# Shaping a minibinder for a Sphingomonas PNPLA domain protein

The target is a PNPLA domain-containing protein from Sphingomonas: MAGKAGASMGSWTDDHGARPRVALVLGGGNALGAYQAGVFEALQSAGIVPEWIAGTSIGAVNGALICGNAPEARLDRLRDFWRPAEGAISPTGPGETARRTASVAEAMLWGRGDVFAPRGPGTWPMGTQALYDSSPLGRGIARLVDIDRLNDGGMRYATVAVDLETGAERVFDTQRGRVGVDHVRASGALLPLFPPVTVDGRDLVDGGTASNLPVDLVLAEPGEGALLCIAVDLLPLEGGAARTLGDSLQRMQDLAFACQARRAITGWQRDYDLRARIPGETPRTVTLIHMAYGGEEREVSGKALDFSARSIGERWTRGARDMHHVIAQLDAGEIATGRSGLTVYRFQDGERREG

The starting minibinder is: GYEELDRDLHRRFERFLREIEEEPEEDDDEINERLFRFRVRAAREIRRAAEASGDDVEAYRALRGRFEWVIVVLHLFHPDIDIRRLYR

Nothing here was measured; every structure and every effect on binding is a model's prediction.

## Asn32Leu

The binder's Asn32, in helix 2, only grazes target Ala98. Does Asn32Leu make the binder attach better?

Yes, it is predicted to, and this variant becomes the baseline. Leucine rests against target Ala98 and Thr101, whose methyl groups probably suit a hydrocarbon side chain better than an amide.

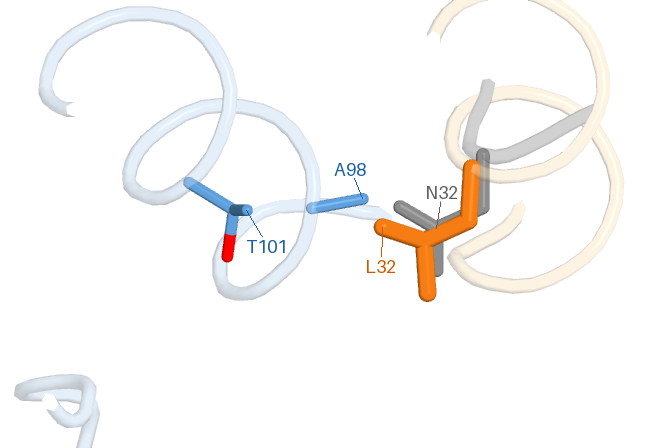
Asn32Leu beside target Ala98 and Thr101, with the old side chain gray, the new one orange and target residues blue. Each close-up shows one of several predicted models, with close polar atoms joined by dashes; the description keeps to bonds found in a majority of the models.

## Asp6Asn/Phe77Trp

Asp6 in helix 1 hydrogen-bonds to target Trp110, and Phe77 in helix 3 lies against target Ser301 and Gly302. True or false: this pair boosts affinity.

True, predicted affinity rises, and both mutations join the baseline. Asn6 keeps the hydrogen bond, while Trp77 spans target Val104, Gly246, Ser301 and Gly302. The broader ring may fill this site better, though neither mutation is tested alone.

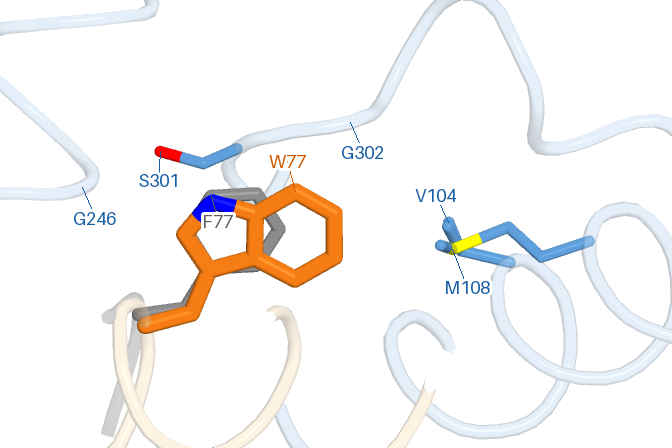
Phe77Trp with target Val104, Met108, Gly246, Ser301 and Gly302.

## Asn6Val/Phe16Met/Glu23Ile/Asp27Glu

Asn6 bonds to target Trp110, and Phe16 brushes target Ala102. In the binder's first loop, Glu23 skims target Arg99 and Asp27 meets target Pro94. Keep or toss?

Toss; predicted binding worsens. Met16 has no lasting contact, Ile23 makes a backbone hydrogen bond to Arg99, and Glu27 stays on Pro94. Valine cannot hydrogen-bond to Trp110, and binder Asp28 loses some backbone bonds to the target; either loss could contribute.

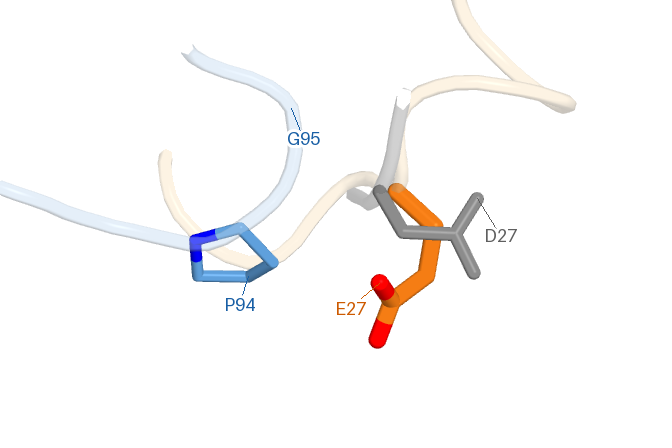
Asp27Glu with target Pro94 and Gly95.

## Asp28Arg/Leu35Gln/Ala62Ser/Trp77Glu

Asp28 hydrogen-bonds to the backbone of target Thr97 and Ala98, and Leu35 contacts target Ala102. Ala62 grazes target Pro121 and Gly122, while Trp77 covers the site around target Val104. Does this variant attach better?

No, it is predicted to attach far less well. Gln35 and Glu77 find hydrogen bonds to target Ala98 and Ser301 respectively, but Arg28 and Ser62 make only faint contact. Losing the ring is probably costly, as is losing aspartate, which suits the exposed backbone NH groups at a helix's start.

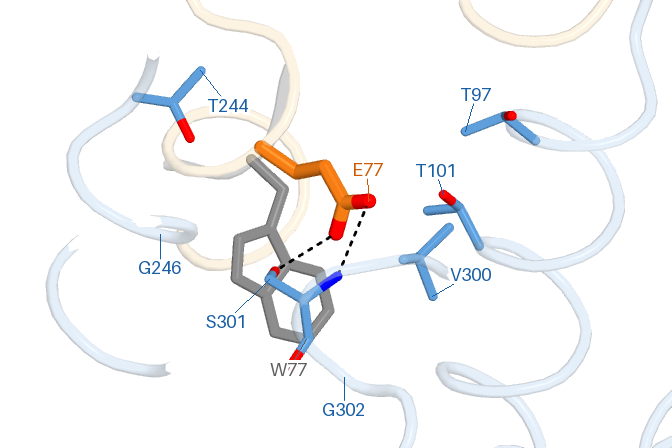
Trp77Glu with target Thr101, Gly246, Val300, Ser301 and Gly302.

## Glu23Pro

Glu23, just past helix 1, makes light contact with target Arg99. True or false: proline here boosts affinity.

False; predicted affinity falls sharply, and the baseline stands. The variant cannot be placed reliably on the target, so contacts offer no explanation. Proline's rigid backbone may distort the loop.

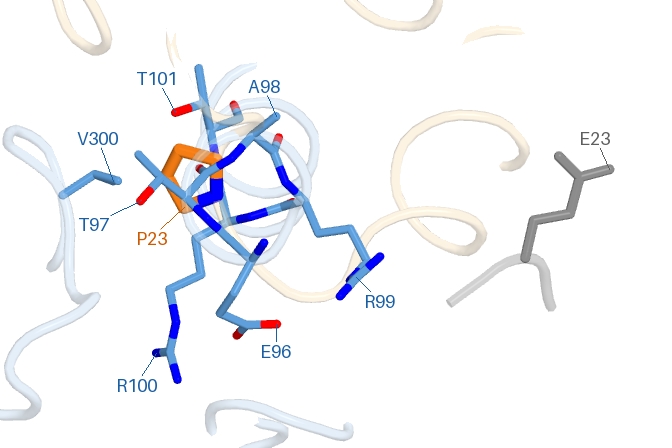
Glu23Pro laid onto the earlier design's pose, near target Glu96, Arg99 and Arg100.

## Glu23Val/Asp27Glu/Asp28Ser/Arg66His

Glu23, Asp27 and Asp28 face the target from Pro94 to Arg99. Arg66, in helix 3, bonds to the backbone of target Leu109 and touches target Pro118 and Trp124. Keep or toss?

Toss; predicted binding is much worse. His66 bonds to the backbone of target Met108 and Leu109, but Val23 remains peripheral, Glu27 loses contact and Ser28 only leans on Pro94. Losing aspartate's hydrogen bonds is again a plausible cause, though not an isolated one.

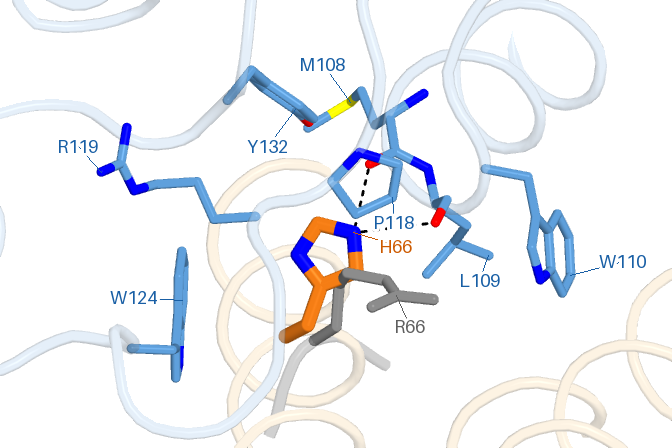
Arg66His with target Met108, Leu109, Pro118, Trp124 and Tyr132.

## His10Arg/Leu17Arg/Arg39Gly/Asp56Glu

In helix 1, His10 bonds to target Glu106 and touches target Trp110, while Leu17 contacts target Ala102 and Glu106. Arg39 and Asp56 have no regular partner on the target. Does this variant attach better?

Yes, predicted binding improves, and all four enter the baseline. Arg10 lies along Trp110, and Gly39 and Glu56 stay clear of the target. Arg17 still touches Ala102 while adding a salt bridge to Glu106 and a hydrogen bond to target Ser103. That charge match is the likeliest reason, but the mutations share the credit.

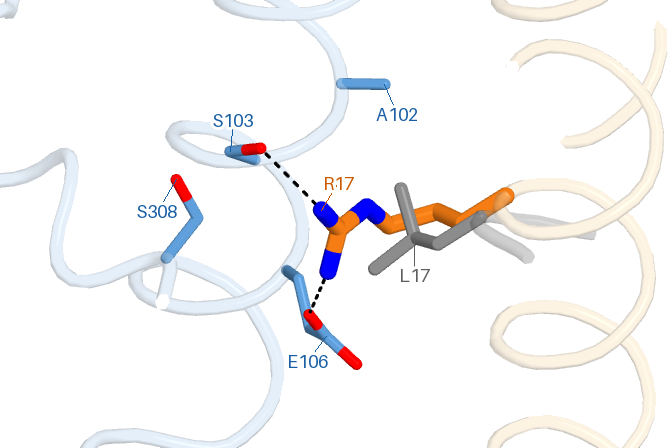
Leu17Arg with target Ala102, Ser103, Glu106 and Ser308.

## Val70Ile/Pro79Leu

Val70, in helix 3, nestles among target Ala105, Met108 and Leu109, and the loop residue Pro79 touches target Thr244. True or false: this pair boosts affinity.

False; predicted affinity drops, so neither stays. Ile70 loses Ala105, and Leu79 merely brushes target Leu245, which binder Leu76 no longer contacts. Extra bulk at either position may shift helix 3.

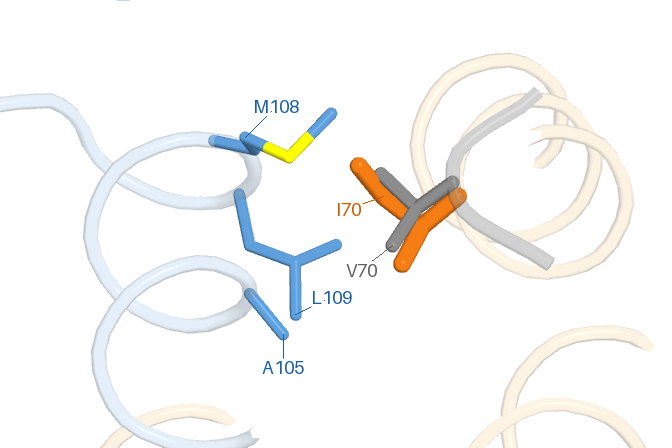
Val70Ile with target Ala105, Met108 and Leu109.

## Ile31Val/Val70Tyr

Ile31, in helix 2, contacts target Gly95, Ala98 and Arg99, while Val70 sits among target Ala105, Met108 and Leu109. Keep or toss?

Toss; modelled binding weakens. The shorter Val31 retains only Ala98, Tyr70 loses Met108, and binder Arg17 lets go of target Ser103. Both sites may be sensitive to size, although the effects cannot be separated.

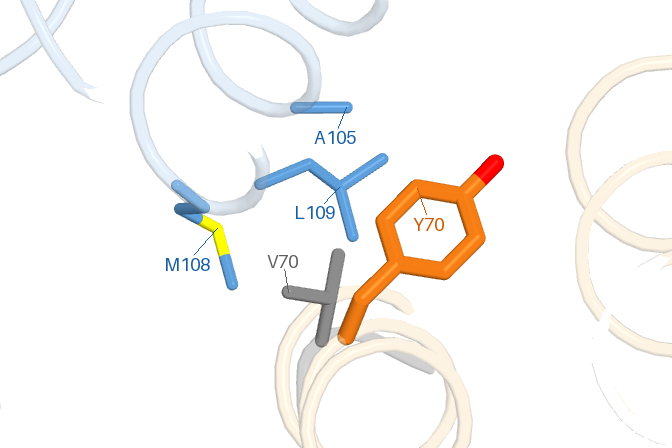
Val70Tyr with target Ala105, Met108 and Leu109.

## Pro24Asn

Pro24, in the first loop, skims target Pro94 and Arg99. Does asparagine make the binder attach better?

No, predicted binding is about as before, and the baseline keeps proline. Asn24 only grazes Pro94, suggesting that this side chain contributes little.

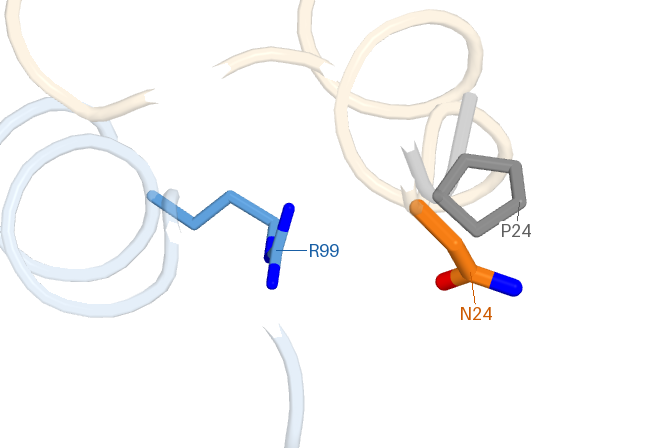
Pro24Asn with target Arg99.

## Phe13Tyr

Phe13, in helix 1, lies against target Ala102, Glu106 and Trp110. True or false: adding a hydroxyl boosts affinity.

False; predicted affinity stays level, and phenylalanine remains. Tyr13 bonds to the backbone of Ala102 and keeps the other contacts. The new bond may only repay the cost of taking the hydroxyl out of water.

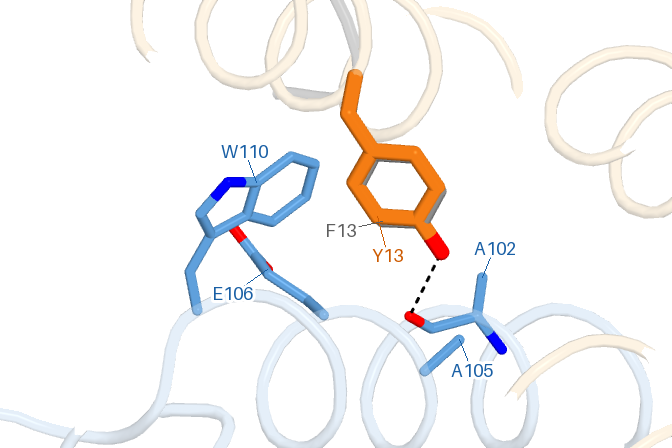
Phe13Tyr with target Ala102, Ala105, Glu106 and Trp110.

## Glu25Asp

Glu25, in the first loop, just reaches target Pro94. Keep or toss?

Either; predicted binding is essentially unaffected, and the baseline is unchanged. Asp25 has the same charge and the same faint contact, so length probably matters little here.

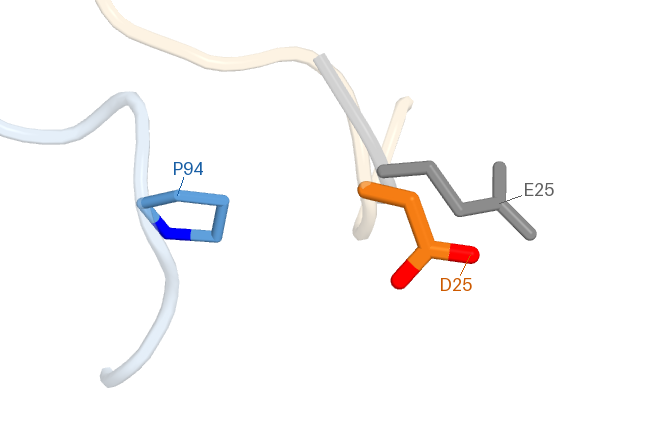
Glu25Asp with target Pro94.

## Glu21Lys/Leu32Gln

Glu21, at the end of helix 1, forms a salt bridge with target Arg310, and Leu32 covers target Ala98 and Thr101. Does this variant attach better?

No, it is predicted to attach less well and is dropped. Lys21 turns to target Ala88 and Ser90, while Gln32 loses Thr101. The earlier gain from leucine makes its removal a likely cause, and repulsion from Arg310 may add to it.

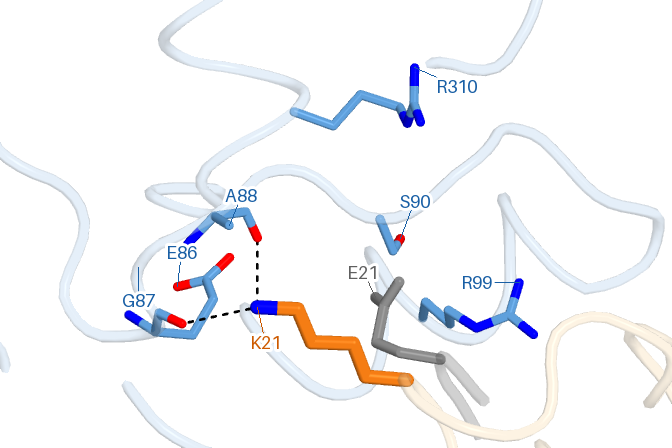
Glu21Lys with target Ala88, Ser90, Arg99 and Arg310.

## Asp27Tyr

The loop residue Asp27 rests on target Pro94. True or false: tyrosine here boosts affinity.

False; computed affinity holds steady, so aspartate stays. Tyr27 also rests on Pro94. Aromatic rings often pair well with proline, but this edge may be too exposed to reward one.

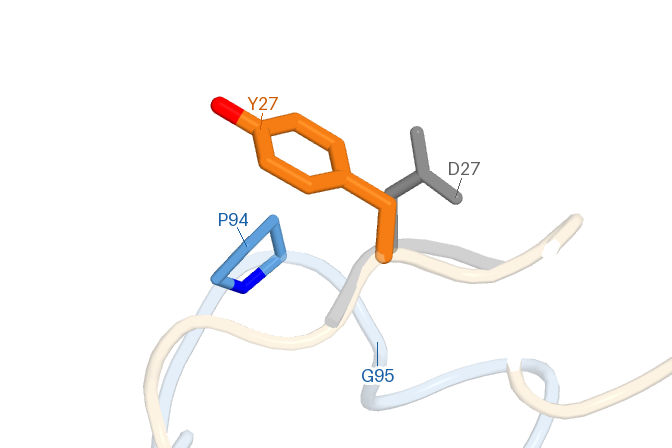
Asp27Tyr with target Pro94 and Gly95.

## Glu21Tyr

Glu21 pairs its negative charge with target Arg310. Keep or toss the change to tyrosine?

Either; predicted binding hardly moves, and the baseline retains glutamate. Tyr21 lies against target Arg99 and Arg310. The salt bridge therefore seems replaceable, perhaps because aromatic rings also interact well with arginine.

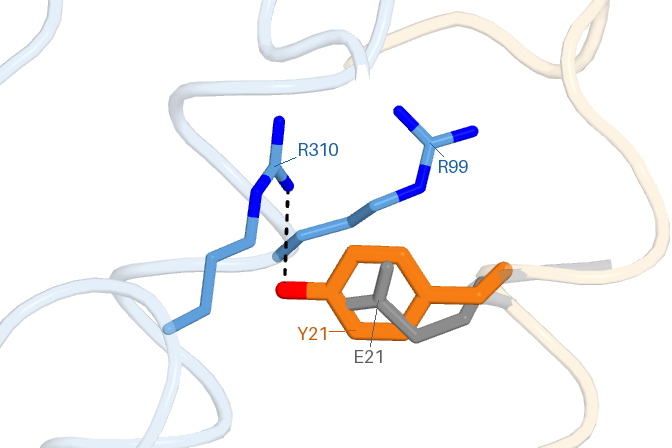
Glu21Tyr with target Arg99 and Arg310.

## Phe13Trp/Phe67Glu

Phe13 contacts target Ala102, Glu106 and Trp110, while Phe67, in helix 3, meets target Leu109 and Trp110. Does this variant attach better?

No, predicted binding is far weaker, and both mutations are discarded. Trp13 trades Ala102 for Leu109, and both Glu67 and the binder's Asn6 lose their hold on Trp110. A charge probably sits badly on this hydrophobic patch, though the bulkier ring could also interfere.

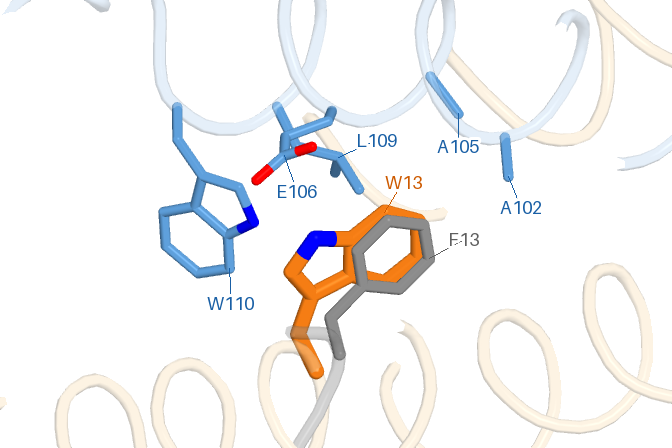
Phe13Trp with target Ala102, Ala105, Glu106, Leu109 and Trp110.

## What this target wants from a binder

The best design carries Asp6Asn/His10Arg/Leu17Arg/Asn32Leu/Arg39Gly/Asp56Glu/Phe77Trp and is predicted to bind far better than the start: GYEELNRDLRRRFERFRREIEEEPEEDDDEILERLFRFGVRAAREIRRAAEASGDEVEAYRALRGRFEWVIVVLHLWHPDIDIRRLYR

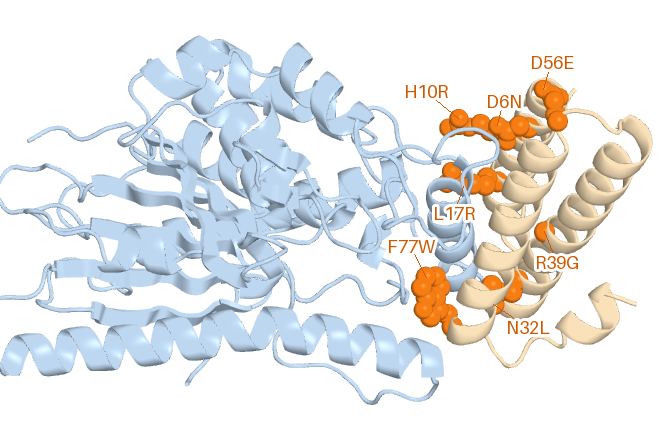
The final complex, with the target pale blue, the binder pale orange and side chains that differ from the start as orange spheres.

The predictions favor hydrophobic coverage of the target helix running from Glu96 to Trp110. On the binder, that means leucine at 32, the one gain tested alone, along with Ile31, a compact Val70, phenylalanine or tyrosine at 13, and Phe67. Trp77 bridges target Val104 and the loop at Ser301.

They also favor well-placed polar groups on the binder: Asp28 at the start of that target helix, Arg17 beside target Glu106 and Ser103, and a hydrogen-bonding residue at 6 for target Trp110. Most of these preferences are inferred from combined mutations.

Binder positions 21, 24, 25 and 27 each tolerate a substitution without predicted gain. The predictions argue against proline at 23 and, less directly, against replacing Asp28, enlarging Val70, or putting polar or charged side chains at 32, 67 and 77.